The antibody Fv described here covers a largely helical surface of ribosome-binding factor A from the Terrabacteria group: the N-terminal helix, a nearby strand, and the end of another helix with its following loop. All structures and binding effects below come from computation, not experiment.

Target: MSNIKTERISDALIEQISYIIANEVKNGNIKFVTITDVKVSSDLSYAKVYFTVLDESKINETTKALKEASGFIRHELRDRVDIRQIPELTFVYDESIKHAQKIEDIIDKLHEEGK

Starting design: VH: EVQLVESGGGLVQPGGSLRLSCAASGFALMFSAMNWVRQAPGKGLEWVGEIKSFRHGGTTHYAESVKGRFTISRDDSKNSLYLQMNSLKTEDTAVYYCARRPLVFVFSSAPGYNQDPWGQGTTVTVSS VL: DIVMTQTPLSLSVTPGQPASISCKSSQSLRDEYGYNRLNWVLQKPGQSPQRLIYEASRRFSGVPDRFSGSGSGTDFTLKISRVEAEDVGVYYCMQDYGPWTFGQGTKLEIK

A model of the two together, with the target as the first chain:
């Protein structure tokens, strides 16, 4: 599988998964997650779906809800994404965005104080 | 339905500034690469620049003719794309369109993603 | 920049007859996996552009099957098997291998 092809597939998956979560999933708690990345294996058997939530206290609750919805989301993808197989989805909280935001907030505060 | 609506065009003198807006509906703008394309009166289409999707870091690229004068940005909470145009020249006179790079590997029956939406355009006239 | 050259620049067609538009690029548009990064765009009078064809030969949703694209590498063709009055407009080839560039356009008219 080409890097370009897997990137295009990942672009399709992130958008369609986000749409399904926002519009088709009944659990209101996960309608407001932001999907930040999808990394699909070259054989299309597996995909990691990275997400964030606004309220960090809800990370564990949200991860569990997304895991419970993964079968439904995967089923919905069959009629939306034109690839030879729909990967199994594993939802992962995106730690990299959490850390980057904290570092930027600290730097901004230091710059304000040192101004 | 998938829709893009441009606004903010007008008449401006050379050296002036304008900010164009592109409001998206029917899809989440942040997951697509978005482009600005312009068309001078009686002329063909010319690419102005792009902003990559959130997944691709939101980085921007510009045509050489506008580099350093134009800035593309995105506000994901408003589902809107912007083009800040500074130091305008008469050759910037055109209709400006926003356009999405369409996602491939999406069925035509899926909401909005095997379509090629373009906005209606907004007119910028730069003259003294 | 990748230069896109269209021929002809103007085309006058009797309704029901075929039309053919050629596009040549200054470099290969074939990516390393064999996909041709060539699009065909139609701008009808007074309307915004709309893309008809992507990856040289694939139609966008809602595009009639009388439109077909072919070609690879540097040479591409758009064919309309039976031109209808609604097909009037300017046709552009456009590459998305790199930063978008457009051909000069081909004006299609009905006579």
């Amino acid at each position: 599988m080409s890097n370009i092809k897997t990137e295009r597939i990942s672009d399709a998956l992130i958008e369609q998964i986000s749409y399904i979560i926002a519009n088709e999933v009944k659990n209101g708690n996960i309608k407001f997650v932001t999907i930040t990345d999808v990394k699909v294996s070259s054989d299309l058997s597996y995909a990691k779906v990275y997400f964030t939530v606004l309220d960090e206290s809800k990370i564990n609750e949200t991860t569990k809800a997304l895991k419970e919805a993964s079968g439904f989301i995967r089923h919905e993808l069959r009629d939306r994404v034109d690839i030879r197989q729909i990967p199994e989805l594993t939802f992962v909280y995106d730690e990299s965005i959490k850390h980057a935001q904290k570092i930027e907030d600290i730097i901004d505060k230091l710059h304000e104080e040192g101004k | 339905e998938v829709q893009l609506v441009e606004s903010g065009g007008g008449l401006v003198q050379p050296g002036g500034s304008l900010r164009l807006s592109c409001a998206a509906s029917g899809f989440a703008l942040m997951f697509s690469a978005m482009n600005w394309v312009r068309q001078a009166p009686g002329k063909g289409l010319e690419w102005v620049g792009e902003i990559k999707s959130f997944r691709h870091g939101g980085t921007t690229h510009y045509a050489e003719s506008v580099k350093g004068r134009f800035t593309i940005s995105r506000d994901d909470s408003k589902n809107s794309l912007y083009l800040q145009m500074n130091s305008l020249k008469t050759e910037d006179t055109a209709v400006y369109y926003c356009a999405r790079r369409p996602l491939v590997f999406v069925f035509s029956s899926a909401p909005g993603y095997n379509q090629d939406p373009w906005g209606q355009g907004t007119t910028v006239t730069v003259s003294s | 920049d990748i230069v896109m050259t269209q021929t002809p620049l103007s085309l006058s067609v009797t309704p029901g007859q075929p039309a053919s538009i050629s596009c040549k690029s200054s470099q290969s548009l074939r990516d390393e996996y064999g996909y041709n990064r060539l699009n065909w765009v139609l701008q009808k009078p007074g309307q915004s552009p709309q893309r008809l064809i992507y990856e040289a030969s694939r139609r966008f949703s809602g595009v009639p099957d009388r439109f077909s694209g072919s070609g690879s590498g540097t040479d591409f063709t758009l064919k309309i098997s039976r031109v209808e009055a609604e097909d009037v407009g300017v046709y552009y080839c456009m590459q998305d291998y790199g930063p978008w560039t457009f051909g000069q356009g081909t004006k299609l008219e009905i006579k």

Numbering runs sequentially along each chain. Binder residues are marked VH or VL, and unmarked residues are the target's.

Trial 1. What does VH P111M + VL Y33M do to the starting design?

Prediction: Predicted affinity falls. Originally, VH P111 in CDR-H3 rests against Y19, and VL Y33 in CDR-L1 against I4. Flexible methionines may fit less snugly than these rings, but the variant cannot be placed reliably and neither mutation can be blamed alone.

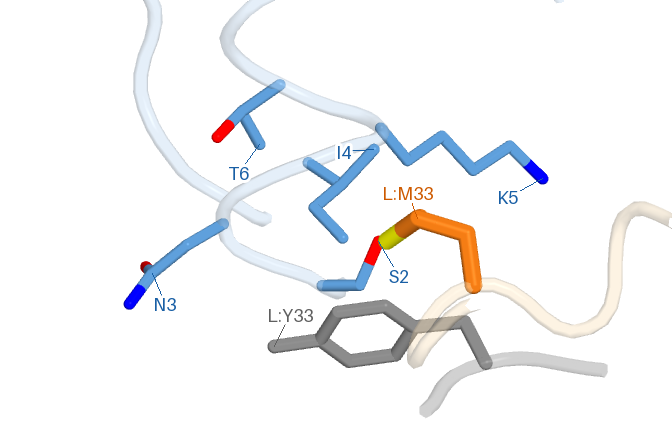
VL Y33M is overlaid on the earlier pose near target I4 and K5, with the old side chain gray, the new one orange and target residues blue. In every panel, a dashed line is a polar contact in that particular model; the text goes by what most predictions agree on, which may be fewer bonds.

Trial 2. How does VH F105I + VL Y33T fare?

Prediction: The calculation strongly disfavors it. VH F105 nestles among K5, R8, I9 and I83 and hydrogen-bonds to D82, backbone to backbone. Isoleucine probably fills that space poorly, though the tyrosine against I4 is also gone and the new contacts are uncertain.

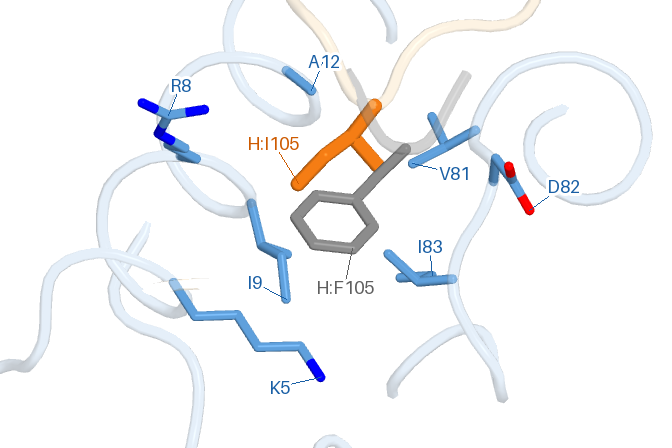
VH F105I is shown among target K5, R8, I9 and I83.

Trial 3. What follows from VH V106T + VH S109G?

Prediction: The pair is predicted to diminish binding greatly. In CDR-H3, VH V106 lies against A12 and Q16, while VH S109 grazes D79. No dependable pose emerges, but threonine may bring a hydroxyl into a nonpolar contact, and glycine may loosen the loop.

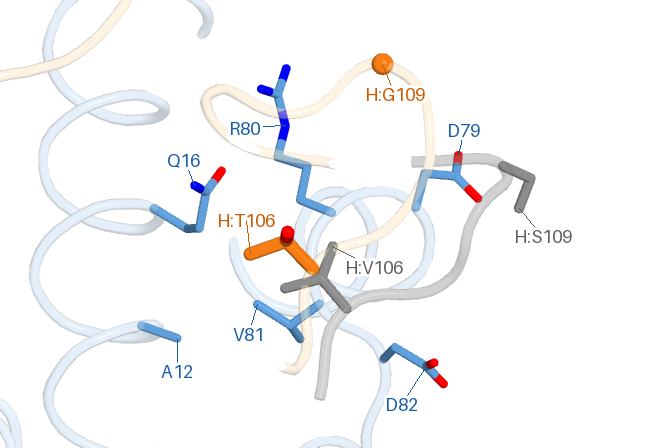
VH V106T + VH S109G appears with target A12, Q16 and D79.

Trial 4. What happens with VH F107K?

Prediction: Predicted affinity rises, making this the best design so far. Like phenylalanine, lysine lies along D79 through D82 and keeps the main-chain hydrogen bond with R80. It adds a hydrogen bond to the R78 backbone, and VH S109 gains one to the D79 backbone. A long side chain with a positive, hydrogen-donating tip plausibly suits the carbonyls at this helix end.

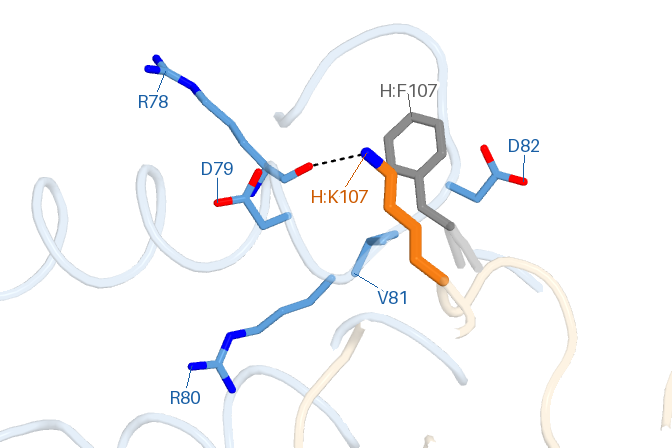
VH F107K is shown beside target R78 through D82.

Trial 5. How does VH F54Y + VH R55K + VH A110I compare with that design?

Prediction: It is disfavored by the calculation. In CDR-H2, VH Y54 trades a faint touch on T36 for contact with I97, and VH K55 retains the salt bridges to E7, D11 and D37. VH I110 still meets R80. The cost may lie elsewhere: VH V106 leaves A12, VH P111 leaves Y19, and VH S109 loses its hydrogen bond.

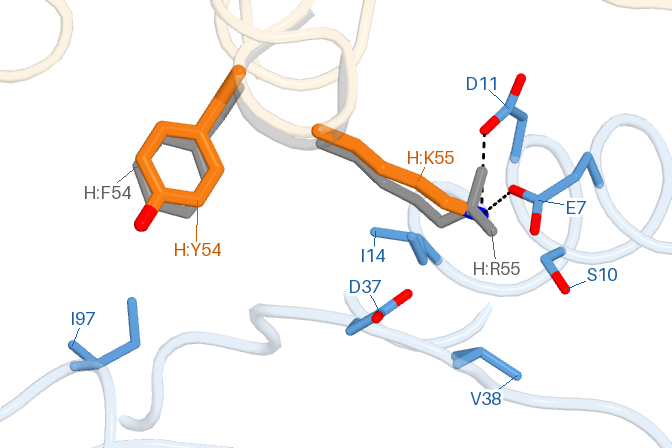
VH R55K + VH F54Y appears with target E7, D11, D37 and I97.

Trial 6. What is the effect of VH V106S + VL Y33M?

Prediction: Predicted affinity falls steeply, and the complex cannot be modelled with confidence. Serine gives up the nonpolar bulk that covers A12. Methionine lacks the ring and hydroxyl of VL Y33, which in the best design so far contacts I4, K5 and R8 and hydrogen-bonds to the I4 and K5 backbones. Both polar replacements of VH V106 accompany large drops, though neither is tested alone.

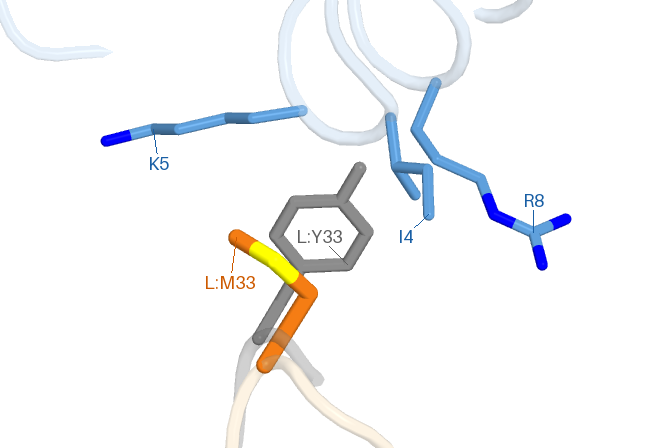
VL Y33M is overlaid on the earlier pose beside target I4, K5 and R8.

Trial 7. What about VH F54Y + VH L103I?

Prediction: These mutations are predicted to diminish binding. VH Y54 only skims T36 and I97, while VH I103 keeps leucine's contacts with D11 and E15 and adds A12. The contacts do not explain the decline.

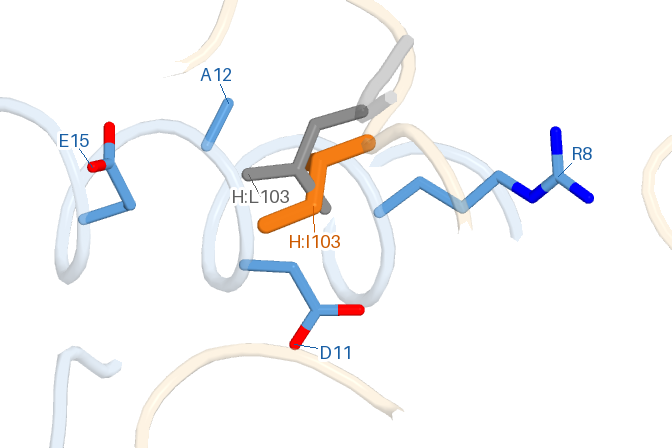
VH L103I is shown with target D11, A12 and E15.

Trial 8. How does VH K107I fare?

Prediction: The calculation disfavors it, so lysine stays. Isoleucine preserves the contacts from D79 through D82 and the main-chain bond with R80, but its side chain cannot hydrogen-bond to R78. The bond from VH S109 to D79 also disappears. Phenylalanine lacks the same bonds, suggesting that lysine's advantage lies in its tip.

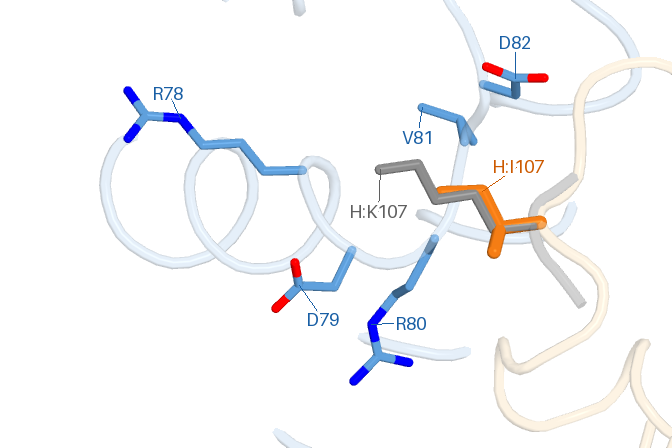
VH K107I appears alongside target R78 through D82.

Trial 9. What does VH F31G + VH P111E do?

Prediction: Predicted affinity falls. Glycine in CDR-H1 surrenders the ring's contacts with I14, E15 and S18. VH E111 hydrogen-bonds to Y19 but brings negative charge close to E24. Lost packing and repulsion may outweigh the gains, which include a salt bridge from VH R100 to E15.

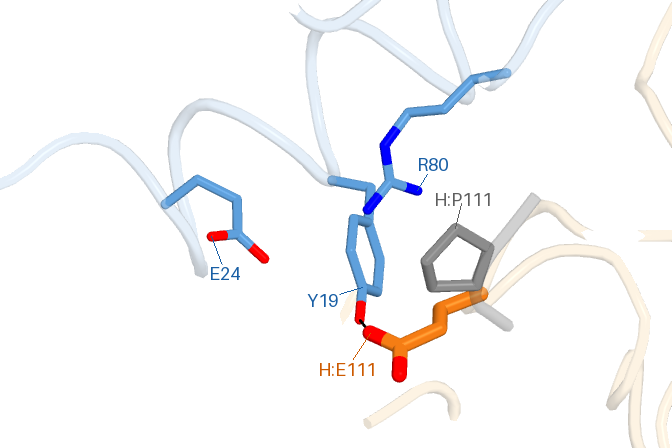
VH P111E is shown with target Y19, E24 and R80.

Trial 10. What comes of VH L103D + VH P111A + VL E32I?

Prediction: The combination is disfavored by the calculation. Where leucine leans on D11 and E15, VH D103 sets a like charge beside E15, a likely penalty. VH V104 also loses R8. VH A111 still touches Y19, and VL I32 meets I4 more fully than glutamate does, apparently without compensating.

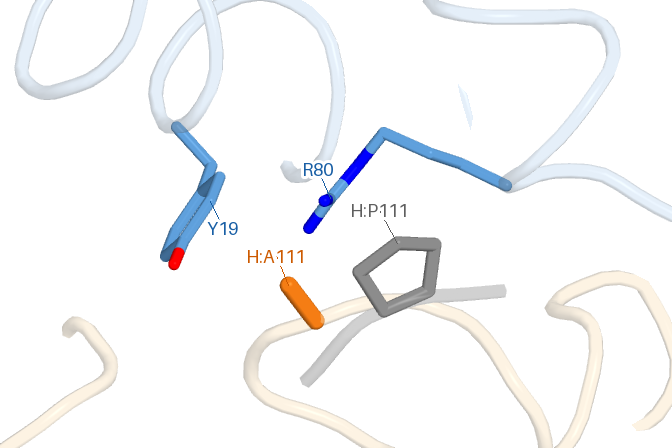
VH P111A appears beside target Y19 and R80.

Trial 11. What about VH F31Y + VH F54E?

Prediction: The pair is predicted to boost binding and is carried forward. VH Y31 keeps the ring against I14, E15 and S18 and adds a hydrogen bond to the I35 backbone. VH E54 makes no lasting contact, but the phenylalanine it replaces only brushes T36. The new bond may help, even as VH R55 loses its salt bridge to E7, but neither mutation is isolated.

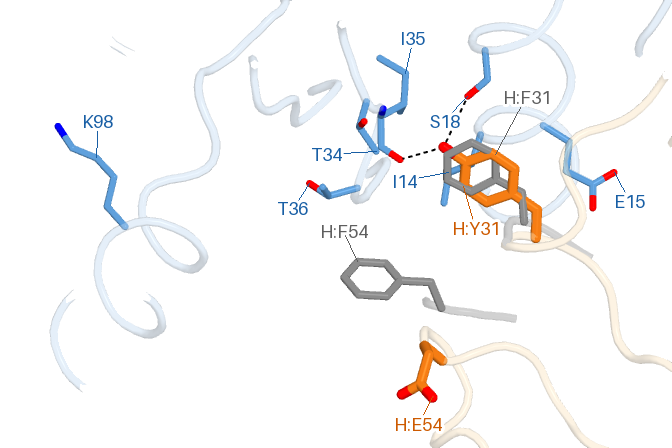
VH F31Y + VH F54E is shown with target I14, E15, S18, I35 and T36.

Trial 12. How does VH Y31V + VL E32M compare?

Prediction: Predicted affinity rises, and both mutations join the best design so far. Valine gives up E15, S18 and the I35 bond, settling against D11 and I14. Its compactness may let the loop shift, since VH A28 now touches E15 and hydrogen-bonds to it. VL M32 firms up a marginal contact with I4, and VH H56 gains a hydrogen bond to R8. Either mutation could be responsible.

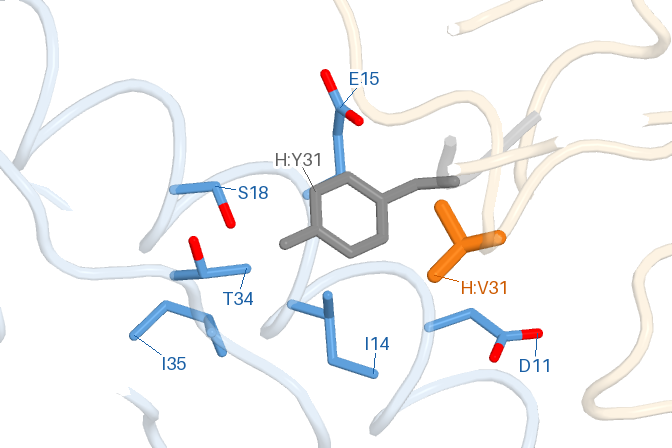
VH Y31V appears with target D11, I14, E15 and I35.

Trial 13. What happens with VL Y33T alone?

Prediction: It is predicted to diminish binding. Tyrosine lies across K5 and R8 and hydrogen-bonds to the I4 backbone, whereas threonine scarcely reaches R8. Some VH contacts also lapse, including that of VH V31 with D11. Threonine is probably too short here.

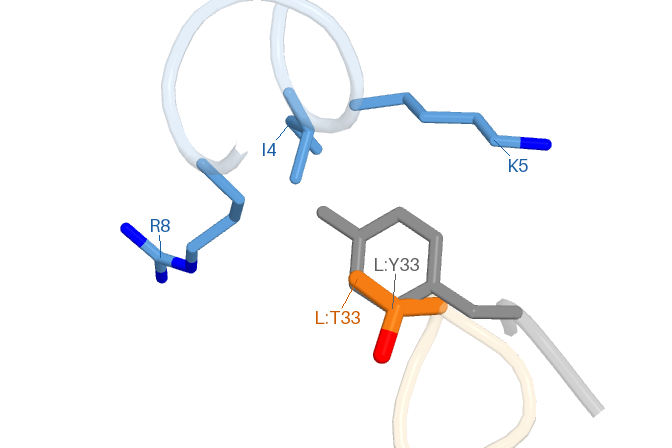
VL Y33T is shown beside target I4, K5 and R8.

Trial 14. What is the effect of VH V104Y + VL M32E + VL Y33L?

Prediction: The calculation favors this set, and it is kept. VL L33 loses the I4 hydrogen bond but, unlike threonine, stays against K5 and R8, suggesting that covering their aliphatic stems matters more. VH Y104 contacts R8 as valine does, perhaps more broadly, and the restored VL E32 still meets I4. However, VH A28 leaves E15 and VH R101 nears the like-charged R8, so the contacts do not clearly explain the gain.

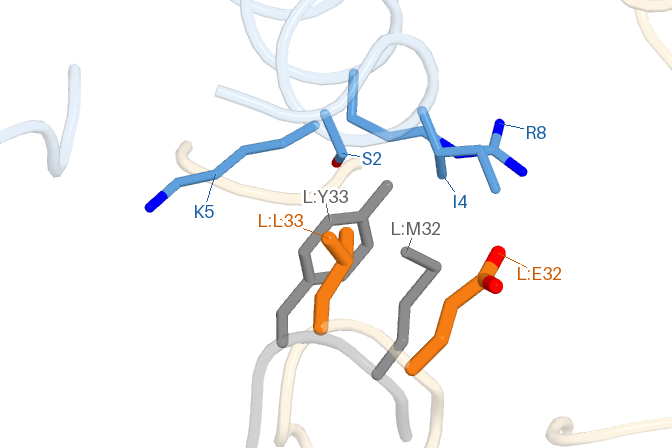
VL Y33L + VL M32E appears with target I4, K5 and R8.

Trial 14 yields the best design overall, with predicted binding far better than at the start. Its net mutations are VH F31V + VH F54E + VH V104Y + VH F107K + VL Y33L.

Final design: VH: EVQLVESGGGLVQPGGSLRLSCAASGFALMVSAMNWVRQAPGKGLEWVGEIKSERHGGTTHYAESVKGRFTISRDDSKNSLYLQMNSLKTEDTAVYYCARRPLYFVKSSAPGYNQDPWGQGTTVTVSS VL: DIVMTQTPLSLSVTPGQPASISCKSSQSLRDELGYNRLNWVLQKPGQSPQRLIYEASRRFSGVPDRFSGSGSGTDFTLKISRVEAEDVGVYYCMQDYGPWTFGQGTKLEIK

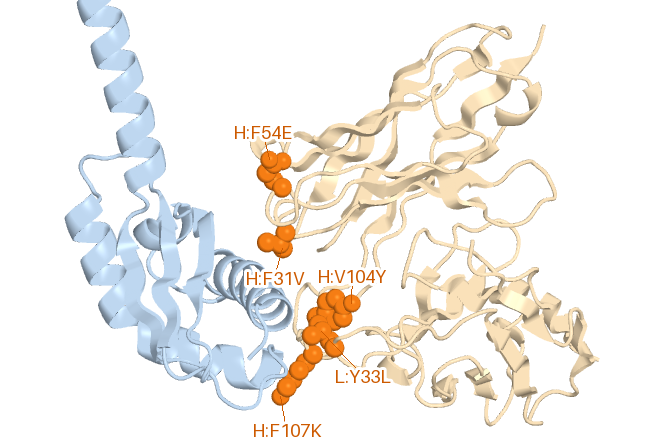
The whole final complex shows the target in pale blue, the binder in pale orange, and side chains that differ from the start as orange spheres.

The predictions favor an interface centered on CDR-H3. The clearest preference is lysine at VH 107, reaching the R78 backbone. Combined mutations point less directly to phenylalanine at VH 105 beside I9 and I83, nonpolar valine at VH 106 over A12, leucine at VH 103 and proline at VH 111. Around this core, the favored design offers arginine at VH 55 to the acidic E7, D11 and D37, compact valine at VH 31 to I14, tyrosine at VH 104 to R8, and a sizable hydrophobic side chain at VL 33 to K5 and R8. The predictions argue against threonine at VL 33 and, more tentatively, against methionine there, polar residues at VH 106, glycine at VH 31, and acids at VH 103 or VH 111, where target glutamates lie close.